# Recognizing a helical face of a VapC toxin

The target, a type II toxin-antitoxin system VapC family toxin from Rhizobiaceae, presents a largely helical surface where nonpolar side chains lie beside charged ones. A binder must cover the former without stranding the latter away from water or a polar partner.

Target sequence: MFLLSTQALMDIICENPDVTGWIRPVPAQNIHASVVSVAHVQAEILATPLEEGREVMDLALRAFVSFARRNNALELFDEGAGAVFSRIAPRDLQVDGDEDLGDMSRMVVATAIDRNLVLIEGSQPYHGQIDGLRVEDPYR

Starting nanobody (VHH): QVQLVETGGGLVQPGGSLRLSCTASGFTFSDYPMTWYRQAPGKQRELVAVIQNDPDDTNYTDSVRGRFTISRDNTKNMVYLQMNSLKPEDTAVYYCNVFFRGSWGQGTQVTVSS

In silico complex, binder last:
Amino acid sequence: MFLLSTQALMDIICENPDVTGWIRPVPAQNIHASVVSVAHVQAEILATPLEEGREVMDLALRAFVSFARRNNALELFDEGAGAVFSRIAPRDLQVDGDEDLGDMSRMVVATAIDRNLVLIEGSQPYHGQIDGLRVEDPYR
Amino acid sequence: QVQLVETGGGLVQPGGSLRLSCTASGFTFSDYPMTWYRQAPGKQRELVAVIQNDPDDTNYTDSVRGRFTISRDNTKNMVYLQMNSLKPEDTAVYYCNVFFRGSWGQGTQVTVSS
């Protein structure tokens, strides 16, 4: 069972060829997404001009969310994930470019840990620093 | 292993109709949503219609809504696109696809021209 990072979700709904090799052998019902990631992708789509594919991306995201919901693969940010989040929130967790891992990403990571899901995200420095986090890189 | 074969394209006049068919094999068809995409010359491939495992759960882009109808027959492993009130801007190669799997066939050409 897998949980998409926010960037992986965006890349999959846009059919980015870097991730299509990863998704092809995975049963679609085993692919989970966080409502936190969906909200951020929805916001990005709404900020996209109509002539730059907003409608197509909106259809793709809605199709993904509908399928995930039907398969109980749409993860809420609940009290269990919140408890994990509180444990990782004060930590020094770095992403590429010497930046801190943002709160949205920490919520998604906490969800992956709480639900025992494998996070699907491109390699990042923090991945080896969190107990209980399993990661698979779809871009390699 | 996944094989998708699109048929039913052709040349039609504006206002005309076509029915596209897609035969699917190499996977458990009834477990997956199916999609139709189109690619006009010089443009990126774009999603136009989705049908979920539940054949009553369909959605469309606004450019085709009310004119196109996606349907499926799980006993025959077929997905269809009924295209009515065709416009020149519907001219494209049409592809069916398994939900976000990126497996493409040759497609079927639809040309809407007077």

Numbering is sequential along each chain. Every structure, and every gain, loss or tie described here, is computed rather than measured. Each round makes swaps in the binder's parent sequence, the best design so far.

## Round 1: N53D

Asn53, in the binder's CDR2, only grazes target Phe67. In silico, N53D should raise affinity, and it enters the parent sequence. Asp53 rests against Phe67 and forms a salt bridge with target Arg70. The swap adds charge with little change in shape, so this pairing probably explains the gain.

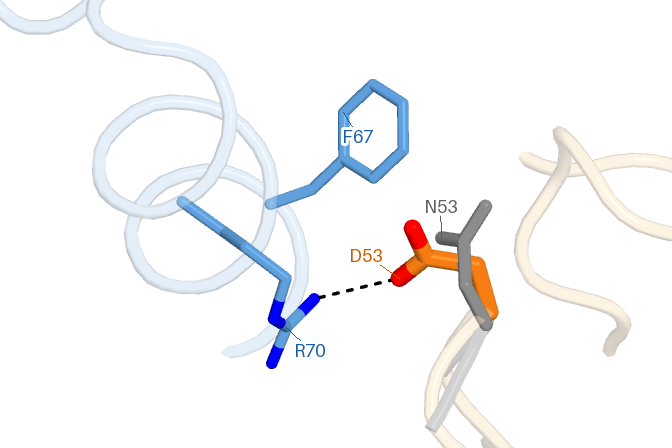
N53D beside target Phe67 and Arg70, with the old side chain gray, the new one orange and target residues blue. In every panel, a dashed line is a polar contact in that particular model; the text goes by what most predictions agree on, which may be fewer bonds.

## Round 2: V50F/Q52Y

Binder Val50 contacts target Leu59 and Ala63, while Gln52 hydrogen-bonds to Arg70 and the Ala63 backbone. The double mutant is predicted to be strongly affinity-reducing. Phe50 keeps the valine's partners, but Tyr52 makes neither hydrogen bond, and binder Asp53 leaves Phe67. Two aromatic rings may be too bulky this close to the helix.

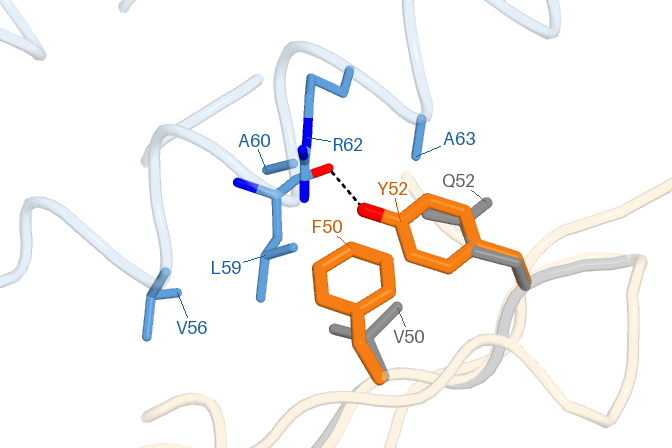
V50F/Q52Y near target Leu59, Arg62 and Ala63, with the old binder laid onto the new pose.

## Round 3: D31L/P33I/F99L

Binder Asp31 skims target Phe67, Pro33 lies against it, and Phe99 covers Ala63, Phe64 and Phe67. After these swaps, the target is expected to be bound worse than by the parent sequence. Leu31 and Ile33 roughly reproduce the old contacts, whereas Leu99 only brushes Ala63. Lost nonpolar coverage may contribute, but no swap is isolated.

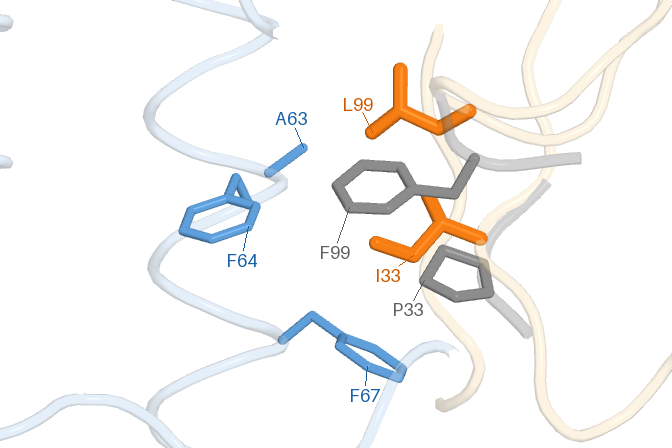
P33I and F99L with target Ala63, Phe64 and Phe67.

## Round 4: P33I/Q52N/G102D

Binder Pro33 meets target Phe67, Gln52 bonds to Ala63 and Arg70, and the Gly102 backbone bonds to Arg24. The variant should, by prediction, bind more tightly, and all three swaps are kept. Ile33 spans Ala63 and Phe67. The shorter Asn52 preserves both hydrogen bonds and adds contact with Phe67, while neighboring Asp53 gains a bond to target Asn71. Asp102 loses the Arg24 bond, so a closer fit around Phe67 is the likelier explanation.

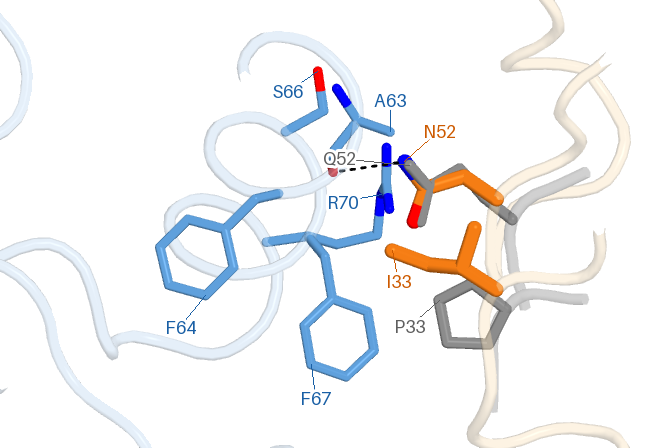
P33I and Q52N with target Ala63, Phe67 and Arg70.

## Round 5: N52G/D102N

Binder Asn52 engages target Ala63, Phe67 and Arg70, while Asp102 hardly reaches Arg24. Following N52G/D102N, the modelled complex is far less stable. Its geometry is too uncertain to assign contacts. Removing the well-connected Asn52 side chain is a plausible cause, though the swaps cannot be separated.

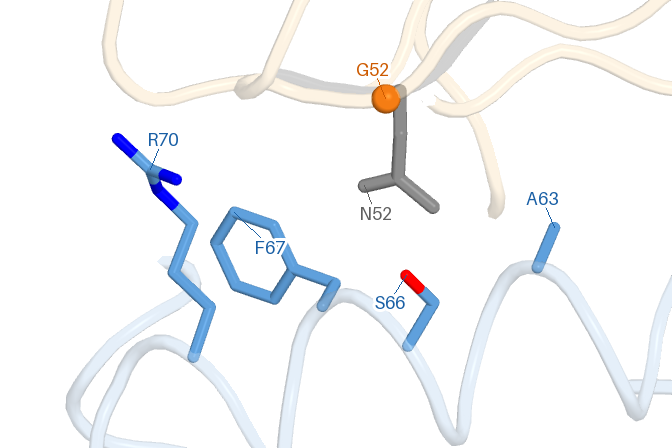
N52G with target Ala63, Ser66, Phe67 and Arg70.

## Round 6: N52D/S103V

Binder Asn52 bonds to target Arg70 and the Ala63 backbone, and Ser103 skims Arg24. Predicted binding deteriorates sharply. Asp52 gains a salt bridge to Arg70 and a bond to Ser66 but loses Ala63, and Asp53 loses Phe67 and Asn71. Val103 finds no lasting partner. Unlike an amide, a carboxylate cannot donate a hydrogen bond to a backbone carbonyl, and it may also crowd an already acidic loop.

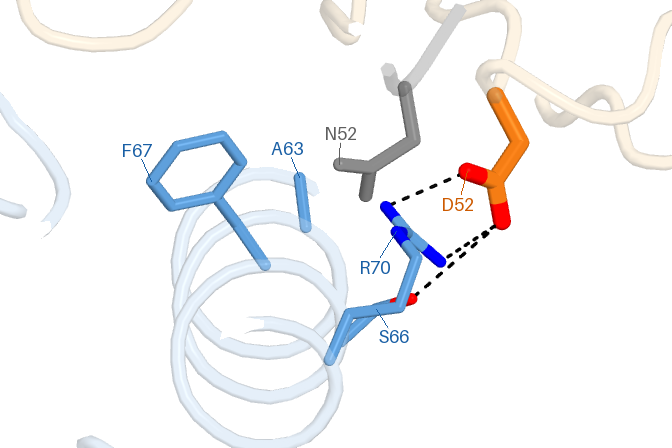
N52D with target Ala63, Ser66, Phe67 and Arg70.

## Round 7: F99L/S103T

Binder Phe99 now touches target Ala60, Ala63 and Phe64, while Ser103 remains marginal to Arg24. In silico, the pair should raise affinity, and both swaps are carried forward. Leu99 retains only Ala60 and Thr103 stays marginal, but the residues between them gain contacts: Phe100 with target Ala60, Arg101 with Ile23 and Asp102 with Thr20. CDR3 may seat better as a whole. Since F99L also appears in round 3, its effect may depend on the accompanying residues.

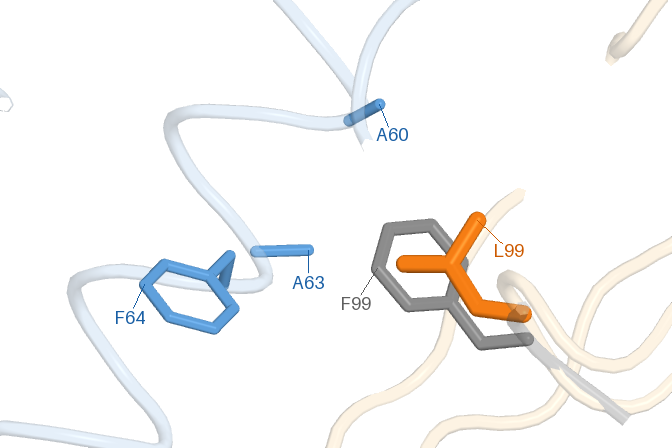
F99L with target Ala60, Ala63 and Phe64.

## Round 8: I33M/N52P/L99K

Binder Ile33 and Asn52 both meet target Ala63 and Phe67, and Leu99 meets Ala60. The triple mutant is computed to be strongly affinity-reducing, and no reliable bound arrangement emerges. Proline lacks the asparagine's hydrogen-bonding side chain, and lysine brings charge to a nonpolar patch. Either could be responsible, as could the more flexible methionine.

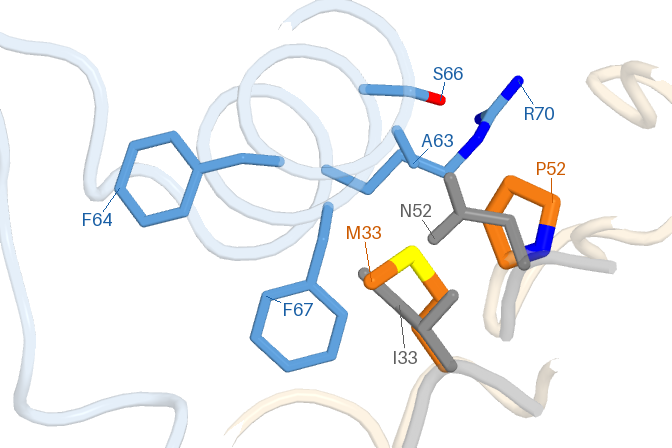
I33M and N52P with target Ala63, Phe67 and Arg70.

## Round 9: Y32E/R101V

Binder Tyr32 leans on target Ala28, and Arg101 hydrogen-bonds to the backbone of Ile23, Arg24 and Val26. After the swaps, the target is predicted to be bound less well. Glu32 scarcely reaches Ala28, and Val101 merely rests against Arg24. Valine cannot replace arginine's array of donors, and a new bond from binder Thr103 to Arg24 apparently does not offset the combined losses.

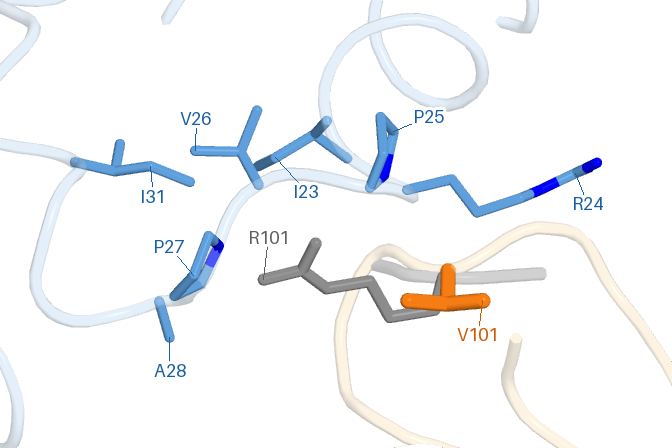
R101V with target Ile23, Arg24, Val26 and Ala28.

## Round 10: L99I

Binder Leu99 contacts target Ala60. The L99I variant is expected to bind about as well as the parent sequence, which stays unchanged. Ile99 makes the same contact, suggesting that the position of the branch matters little here.

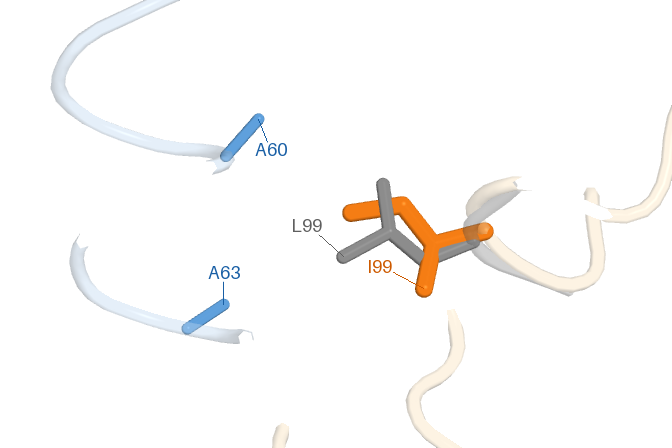
L99I with target Ala60 and Ala63.

## Round 11: N59L

Binder Asn59 lies against target Leu59. Following N59L, the modelled complex is about equally stable, and the swap is not kept. The new leucine also reaches target Arg62 and Ala63. The contacts do not explain why this wider coverage brings no gain.

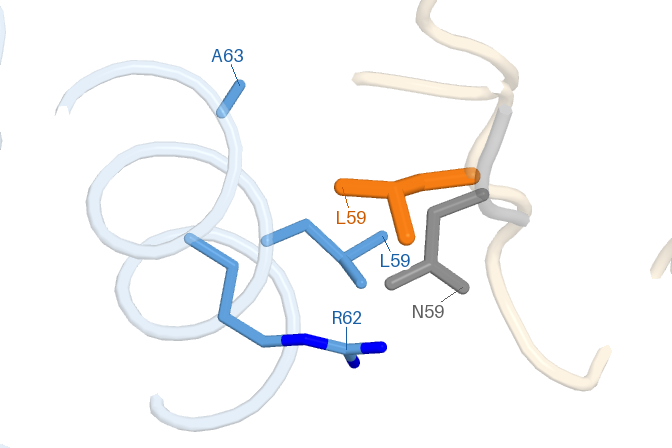
N59L with target Leu59, Arg62 and Ala63.

## Round 12: D102G

Binder Asp102 touches target Thr20. Predicted binding after D102G remains comparable, and the parent sequence stands. Gly102 gives up Thr20 and only grazes Arg24. The aspartate thus seems dispensable, which hints that the other swaps drive the gain in round 4.

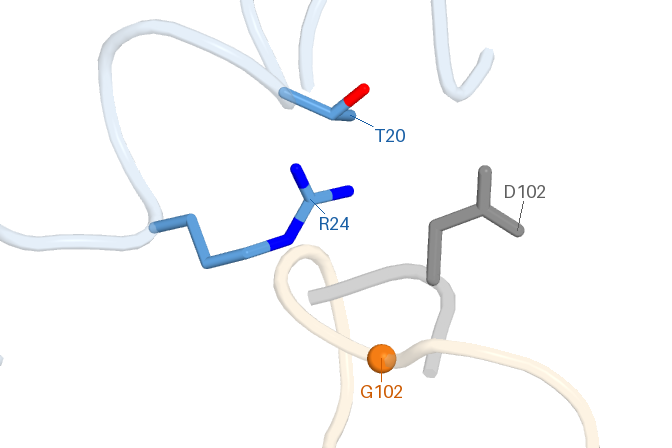
D102G with target Thr20 and Arg24.

## Round 13: D53H

Binder Asp53 contacts target Phe67, pairs with Arg70 and hydrogen-bonds to Asn71. In silico, D53H should greatly lower affinity. His53 still touches Phe67 and hydrogen-bonds to Arg70, but the salt bridge and Asn71 bond disappear, as does binder Asn52's bond to Ala63. Together with round 1, this points to a need for a compact negative side chain.

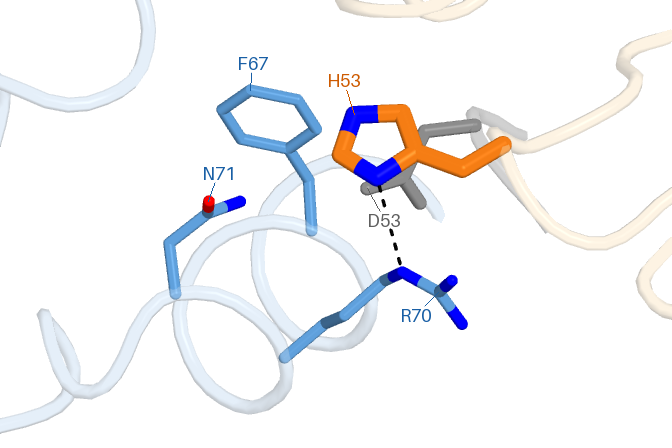
D53H with target Phe67, Arg70 and Asn71.

## Round 14: T28I

Binder Thr28, in CDR1, has no persistent contact with the target. T28I is classed as affinity-neutral in the prediction and is not retained. Ile28 also stays clear of the target, so its added nonpolar surface presumably has nothing to cover.

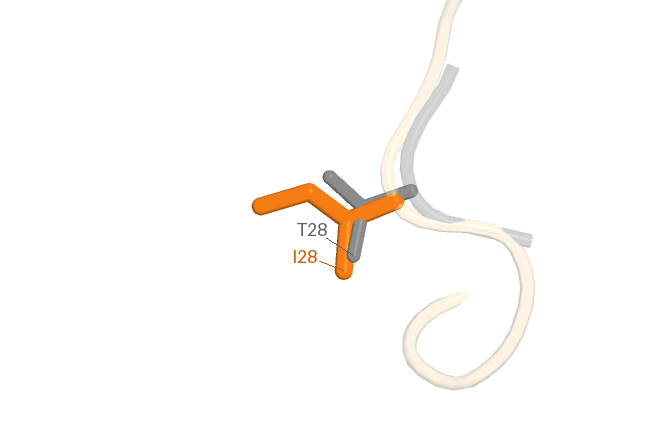
T28I, with no target residue near enough to draw.

## Round 15: D53T/F100Y/D102Q

Binder Asp53 engages target Phe67, Arg70 and Asn71, Phe100 nestles among Ile12, Ile13, Ala60 and Phe64, and Asp102 touches Thr20. After these swaps, the target is expected to be bound far worse. Tyr100 keeps the ring's contacts and bonds to the Ala60 backbone, and Gln102 bonds to Glu15, but Thr53 retains only Phe67. Losing the salt bridge again is the leading suspect, although a hydroxyl in the nonpolar pocket could also be costly.

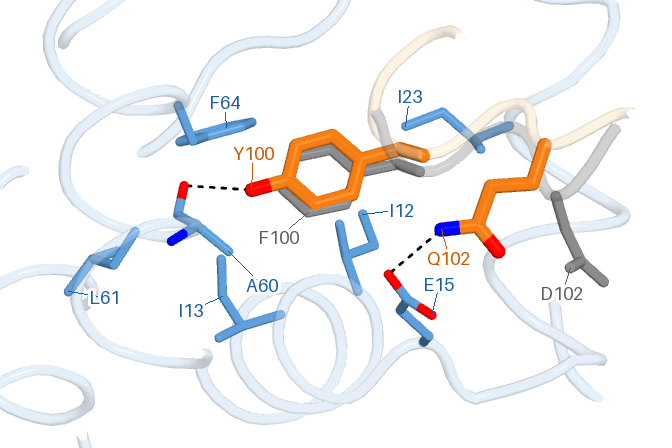
F100Y and D102Q with target Ile12, Ile13, Glu15, Ala60 and Phe64.

## What the target wants

The best design comes from round 7 and carries P33I/Q52N/N53D/F99L/G102D/S103T. It is predicted to bind far better than the starting nanobody, with a confidently modelled interface.

Final sequence: QVQLVETGGGLVQPGGSLRLSCTASGFTFSDYIMTWYRQAPGKQRELVAVINDDPDDTNYTDSVRGRFTISRDNTKNMVYLQMNSLKPEDTAVYYCNVLFRDTWGQGTQVTVSS

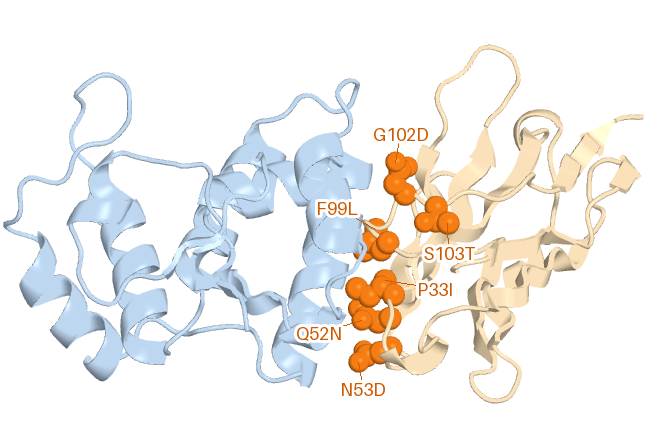
The final complex, with the target pale blue, the binder pale orange and side chains that differ from the start as orange spheres.

The predictions most clearly favor aspartate at binder position 53, facing target Arg70 and Asn71. Beside it, they favor a small neutral amide at 52 that bonds to the Ala63 backbone, and isoleucine at 33 over Ala63 and Phe67, though these two are only tested in combinations.

In CDR3, the favored design has a branched aliphatic residue at 99 against target Ala60, phenylalanine at 100 in the nonpolar pocket, and arginine at 101 bonding to the backbone of Ile23, Arg24 and Val26. Binder positions 28, 59 and 102 tolerate the single swaps tried.

The predictions argue against removing the charge at 53 and, less directly, against bulk at 50 and 52, loss of the amide at 52, or loss of Arg101. Extra contacts count for little when the polar network around target Arg70 is disturbed.